The target is DUF1905 domain-containing protein.

Target sequence: MDLEFSGEIVWWRGPAPYHFVRVPDGESAQIEAVKHLVTYGWGVIPVTAVVGDTEFTTSLFPKDGAFLVPLKDGVRQAESLELGEVVSIRLILDV

Starting nanobody, numbered sequentially along the chain: QVQLVESGGGLVQAGGSLRLSCAASGSISNLNIMGWYRQAPGKQRELVATIIEEGITLYADSVKGRFTISRDNAKNTVYLQMNSLKPEDTAVYYCRHLLYRGGRFVDYWGQGTQVTVSS

Every structure and binding outcome here comes from computation, and nothing was tested at the bench.

The first variant put isoleucine in place of the nanobody's Thr50, a CDR2 residue that lay against the target's Trp42 and hydrogen-bonded to its backbone. Predicted binding improved greatly. Ile50 gave up that bond but nestled against the target loop at Tyr40, Gly41, Trp42 and Val44, while the nanobody's Gly35 and Tyr37 made new contacts with Tyr40. Filling this largely nonpolar spot was probably worth more than the hydrogen bond. The variant became the running best.

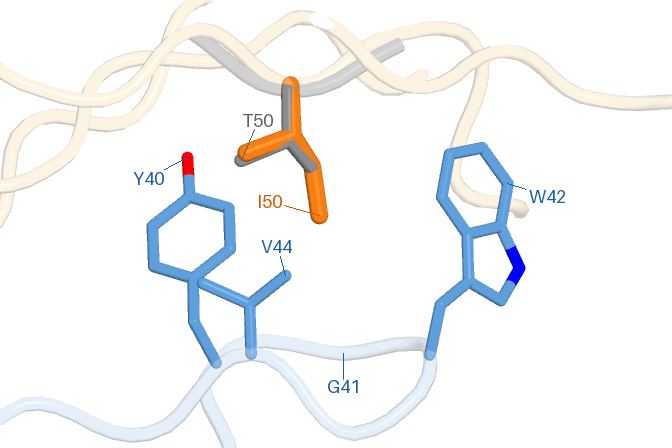
Isoleucine (orange) in place of Thr50 (gray), with the target's Tyr40, Gly41, Trp42 and Val44 in blue. Throughout, dashed lines are the polar contacts of just the one model drawn; some don't hold up in repeat predictions, and the text doesn't count them.

Next came threonine in place of Ile52, a CDR2 residue touching the target's Ser59. Predicted binding was essentially unchanged, so the running best stood. Thr52 touched the target's Phe61 instead, and one small contact may simply have paid for another.

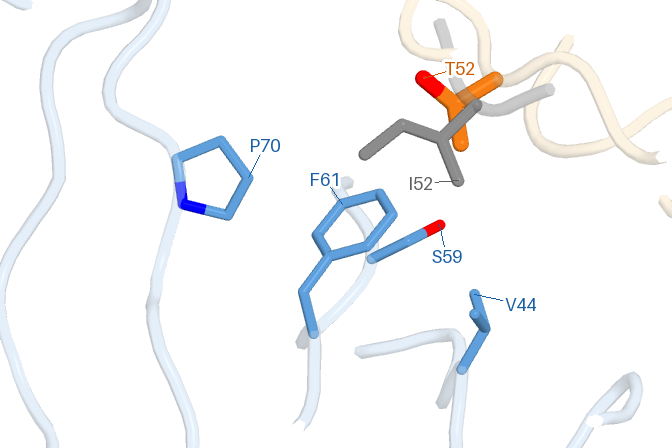
Threonine in place of Ile52, near the target's Val44, Ser59 and Phe61.

Further along CDR2, Ile56 rested on the target's Phe20 and Phe61. Threonine in its place was predicted to impair binding severely. Thr56 kept Phe61 and met the target's Pro15, but lost Phe20. A shorter, more polar side chain likely covers these aromatic rings poorly.

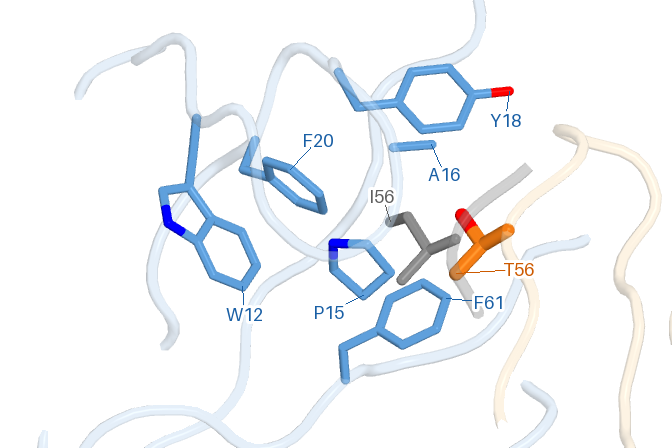
Threonine in place of Ile56, with the target's Pro15, Phe20 and Phe61.

In CDR1, Asn32 hydrogen-bonded to the target's Ser59 and to the backbone of Thr58. The variant with tyrosine in its place ranked lower. Tyr32 kept the backbone bond and leaned on the target's Thr57 and Thr58, but lost the bond to Ser59. Its broad, rigid ring may be an awkward fit beside this strand.

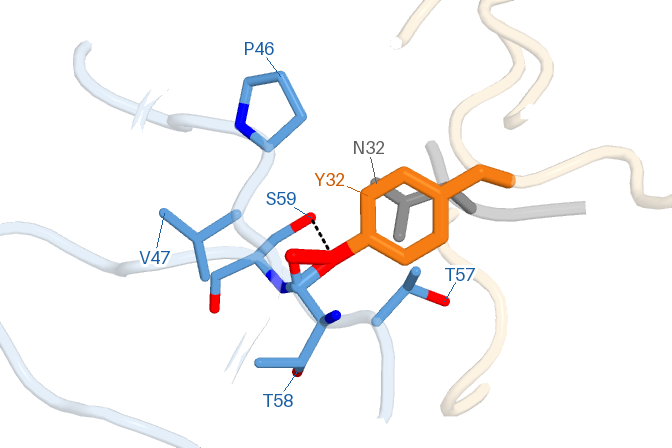
Tyrosine in place of Asn32, beside the target's Thr57, Thr58 and Ser59.

Aspartate in place of Asn32 kept the shape of the residue that bonded to the target's Thr58 and Ser59, while adding a negative charge. This was expected to hurt badly. The complex could not be modelled reliably, so the new contacts are unknown. Plausibly, the uncharged surface offers nothing to offset burying a carboxylate, which also cannot donate hydrogen bonds as the amide did.

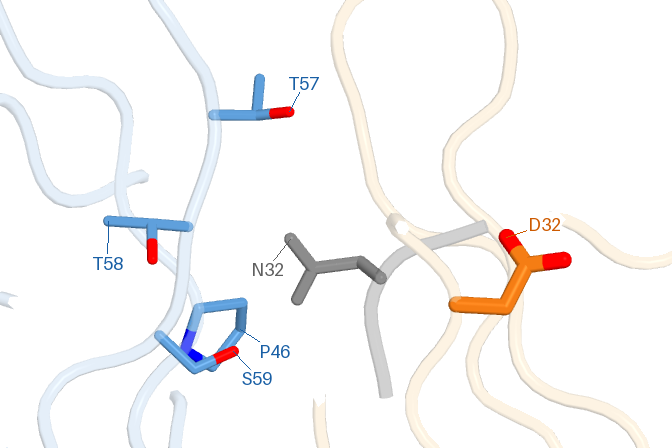
Aspartate in place of Asn32, shown with the target's Pro46, Thr58 and Ser59.

In CDR3, phenylalanine went in place of Tyr100, which touched the target's Thr57. The ranking hardly moved. Phe100 made the same contact, suggesting that the hydroxyl contributed little.

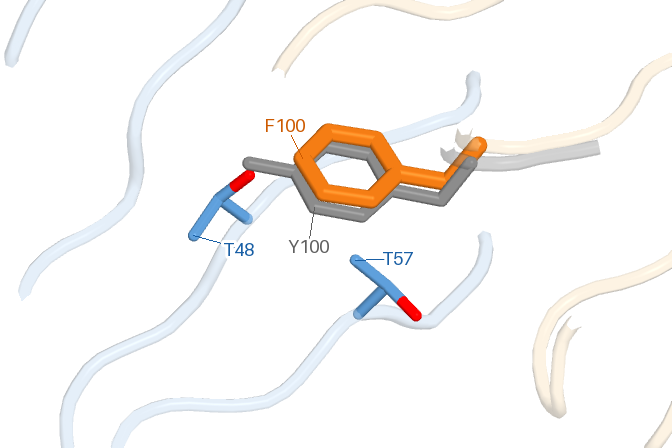
Phenylalanine in place of Tyr100, near the target's Thr48 and Thr57.

Leucine in place of Gly35 added a side chain to a CDR1 residue whose backbone hydrogen-bonded to the target's Tyr40. Predicted binding stayed about level. Leu35 pressed against Tyr40, and the nanobody's Ile56 reached the target's Ala16 and Tyr18, but Asn32 lost its hydrogen bonds. The gains and losses seem to have cancelled, and the mutation was not kept.

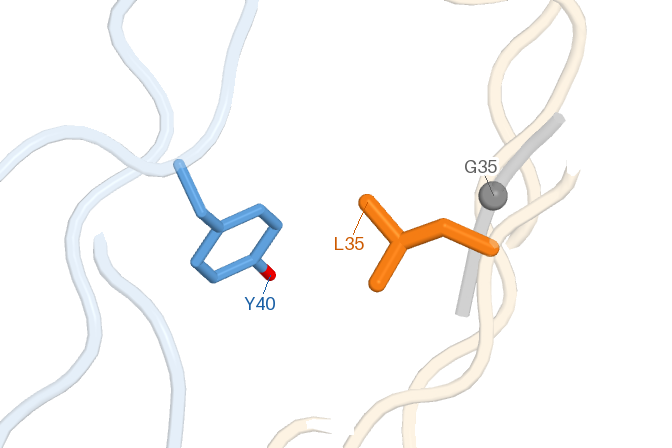
Leucine in place of Gly35, next to the target's Tyr40.

Valine in place of Ile56 trimmed a carbon from the side chain touching the target's Phe20 and Phe61. It was expected to reduce affinity sharply. Like threonine, Val56 touched the target's Pro15 and Phe61 and missed Phe20, and some CDR1 contacts fell away too. Since valine is nonpolar, lack of reach looks like the shared problem.

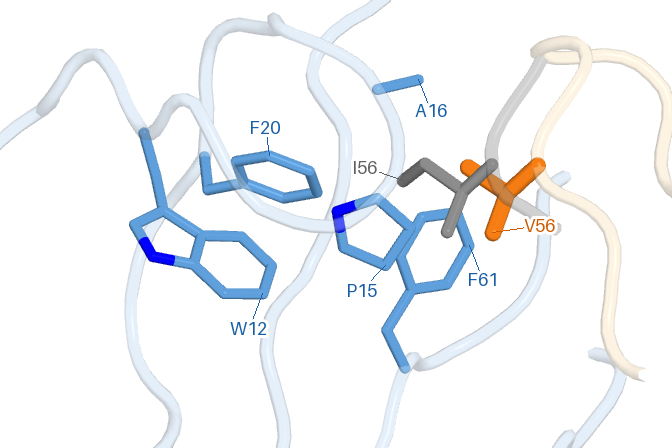
Valine in place of Ile56, with the target's Pro15, Phe20 and Phe61.

Methionine in place of Asn32 offered a flexible, nonpolar chain where the amide had bonded to the target's Thr58 and Ser59. Predicted binding improved. Met32 made no hydrogen bonds but lay across the target's Pro46, Thr57 and Thr58. Elsewhere, the nanobody's Phe105 traded the target's Thr57 for Asp94, and Ile56 slipped off Phe20. Methionine can probably bend to fit this surface as tyrosine cannot, without the charge of aspartate. This variant, carrying Ile50 and Met32, became the running best.

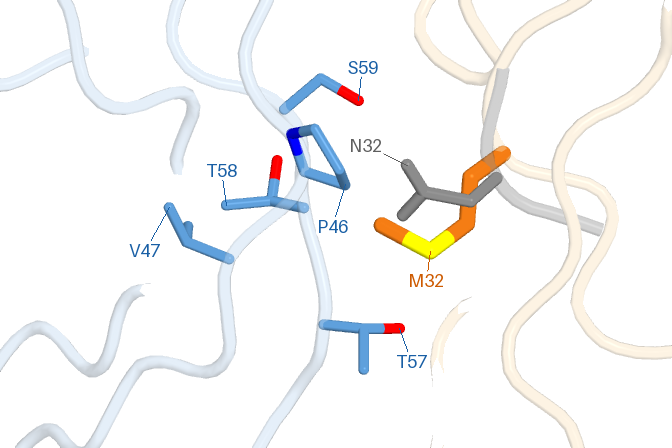
Methionine in place of Asn32, with the target's Pro46, Thr57 and Thr58.

Phe105 in CDR3 now touched the target's Pro46, Val47 and Asp94. With isoleucine in its place, predicted binding was much the same. Ile105 retained only Pro46, while small contacts came and went elsewhere. The ring's extra reach apparently mattered little, though Phe105 stayed in the running best.

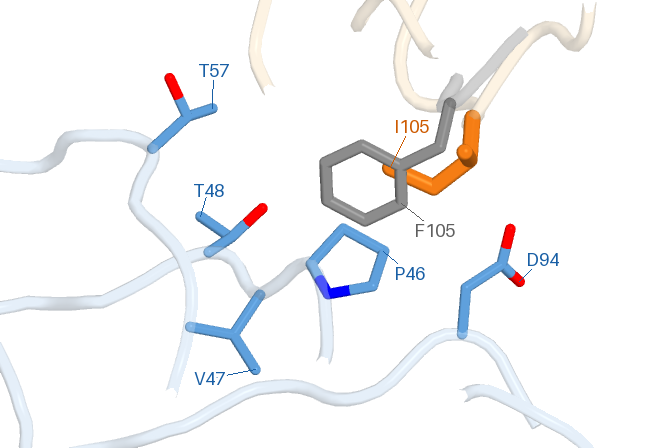
Isoleucine in place of Phe105, near the target's Pro46, Val47 and Asp94.

Valine in place of Ile50 shortened the side chain sitting against the target's Tyr40, Gly41, Trp42 and Val44. The variant ranked far lower. Val50 touched only Trp42, and the nanobody's Ile33 and Gly35 lost their hold on Tyr40. Valine is about the size of the original threonine, so isoleucine's extra carbon seems important for seating this loop.

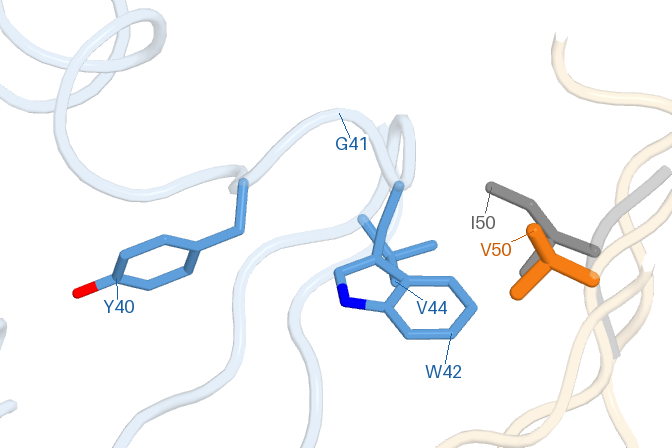
Valine in place of Ile50, by the target's Tyr40, Gly41, Trp42 and Val44.

Glycine in place of Tyr59 removed a CDR2 side chain that only grazed the target's Trp42. This was predicted to make no real difference, and the running best was retained. Gly59 remained just as peripheral, so the ring was probably doing little at the interface.

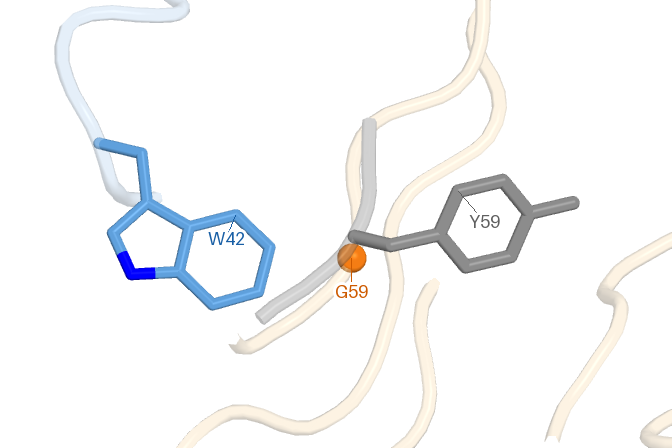
Glycine in place of Tyr59, near the target's Trp42.

Ile33 in CDR1 touched the target's Tyr40, Val44, Pro46 and Ser59. Methionine in its place was predicted to impair binding. Met33 kept only Tyr40, and the nanobody's Met32, Gly35 and Tyr37 also lost contacts. A compact, branched side chain seems to bridge the target's loop and strands better than a long, flexible one.

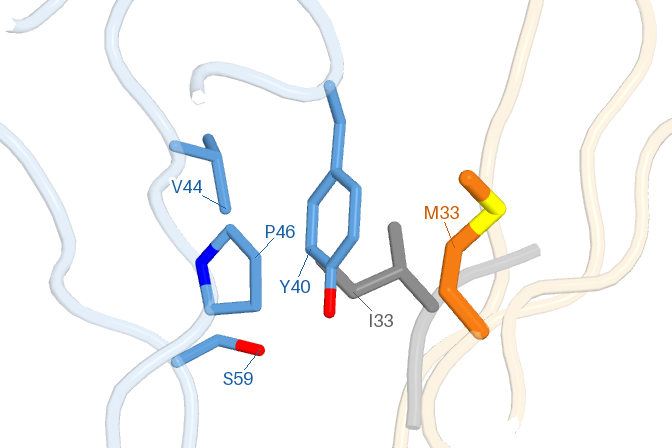
Methionine in place of Ile33, among the target's Tyr40, Val44, Pro46 and Ser59.

Threonine went in place of Gly55, a CDR2 residue that just brushed the target's Ala16. Predicted binding was greatly reduced. Thr55 made only glancing contact with the target's Tyr18, while the nanobody's Met32 and Ile33 came away from the target's Pro46. The local contacts do not explain so large a drop. Glycine may allow a backbone turn that threonine resists.

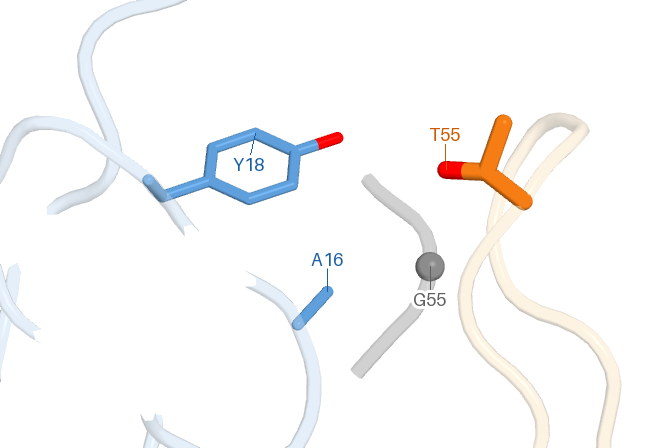
Threonine in place of Gly55, near the target's Ala16 and Tyr18.

Tyrosine in place of Ile50 brought an aromatic ring to the spot lined by the target's Tyr40, Gly41, Trp42 and Val44. It was expected to hurt considerably. Tyr50 touched just Trp42 and Val44, and the nanobody's Ile33 lost the target's Val44, Pro46 and Ser59. The ring is probably too bulky to fit without disturbing its neighbors.

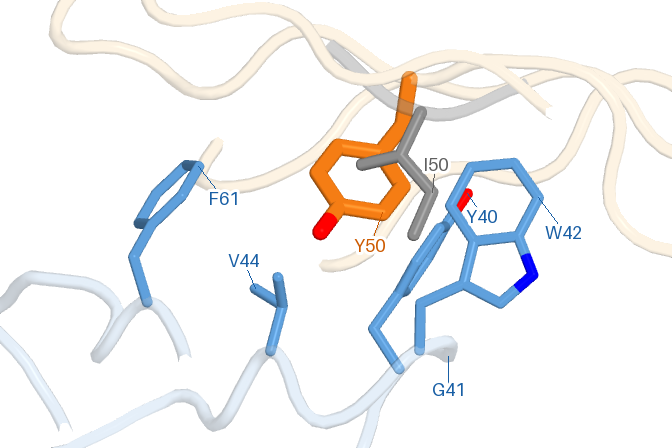
Tyrosine in place of Ile50, with the target's Tyr40, Trp42 and Val44.

In the running best, Ile56 now touched only the target's Phe61. Leucine in its place was expected to enhance affinity. Leu56 held on to Phe61 and also reached the target's Trp12, Ala16 and Phe20. Leucine branches farther from the backbone than isoleucine, valine or threonine, which likely puts its bulk deeper into this aromatic patch. Leu56 joined Ile50 and Met32 in the running best.

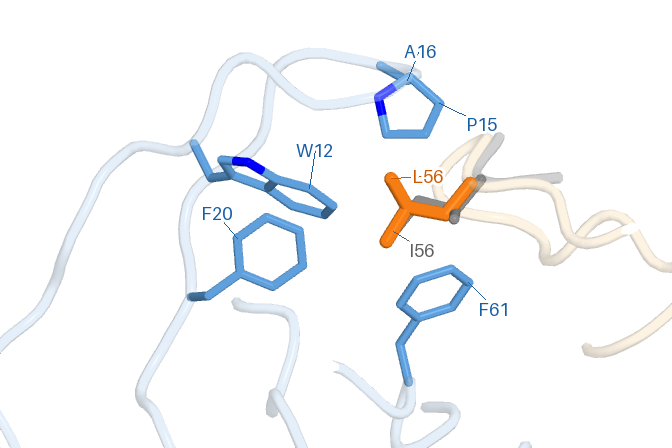
Leucine in place of Ile56, with the target's Trp12, Ala16, Phe20 and Phe61.

Arginine in place of Ile50 set a long, charged side chain where isoleucine met the target's Tyr40, Gly41, Trp42 and Val44. Predicted binding fell steeply. Arg50 touched Trp42 and hydrogen-bonded to its backbone, as the original threonine had, but the nanobody shifted on the target and its Ile33 lost Tyr40, Val44 and Pro46. Again, that bond seemed a poor substitute for a snug nonpolar fit.

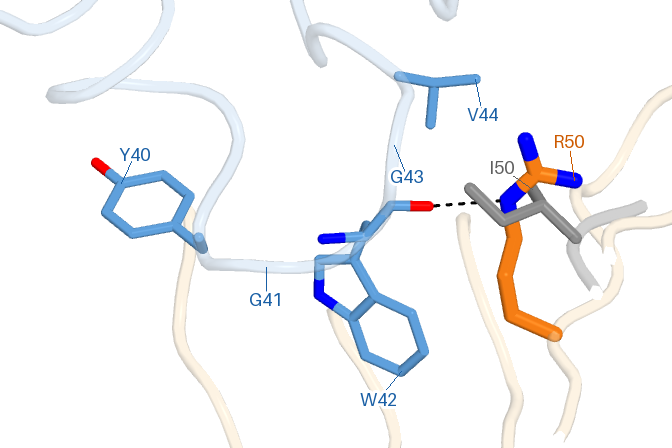
Arginine in place of Ile50, beside the target's Tyr40, Gly41, Trp42 and Val44.

Phenylalanine in place of Ile52 enlarged the side chain touching the target's Ser59. This variant ranked much lower. Phe52 reached the target's Val44, Ser59 and Phe61, but the nanobody's Ile33 lost Val44, Pro46 and Ser59. As the smaller threonine was tolerated, the ring probably crowded out a more useful neighbor.

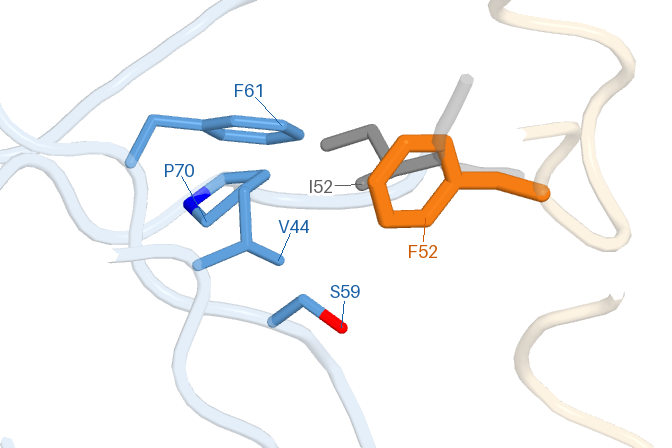
Phenylalanine in place of Ile52, with the target's Val44, Ser59 and Phe61.

The best design overall carried methionine in place of Asn32, isoleucine in place of Thr50 and leucine in place of Ile56. It ranked far above the starting nanobody, with a confidently predicted interface.

Final sequence: QVQLVESGGGLVQAGGSLRLSCAASGSISNLMIMGWYRQAPGKQRELVAIIIEEGLTLYADSVKGRFTISRDNAKNTVYLQMNSLKPEDTAVYYCRHLLYRGGRFVDYWGQGTQVTVSS

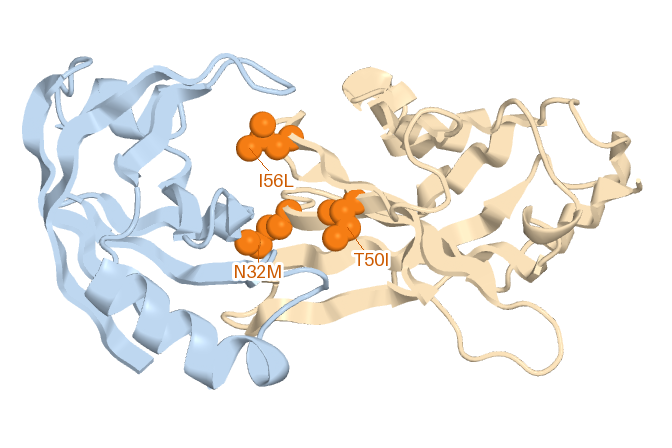
The final complex, with the target in pale blue, the nanobody in pale orange and the side chains of Met32, Ile50 and Leu56 as orange spheres.

For this target, the predictions favor nonpolar side chains of closely matched size and shape. They favor isoleucine at nanobody position 50, against the target loop from Tyr40 to Val44, and isoleucine at 33, linking that loop to Pro46 and Ser59. Leucine at 56 suits the target's Trp12, Phe20 and Phe61, and methionine at 32 suits its Pro46, Thr57 and Thr58.

Polar contacts surround this core in the model. The nanobody's Gly35, Tyr37 and Arg96 hydrogen-bond to the target's Tyr40, Glu54 bonds to the target's Thr58, and Glu53 forms a salt bridge with the target's Lys72. Of these, only Gly35 was varied, and it tolerated leucine. Nanobody positions 59, 100 and 105 also accepted the substitutions tried.

On the nanobody, the predictions argue against charge at 32 or 50, aromatic rings at 32, 50 or 52, shorter side chains at 50 or 56, methionine at 33, and threonine in place of Gly55. Several of these mutations pulled Ile33 away from the target, so a new contact is best judged alongside what it costs its neighbors.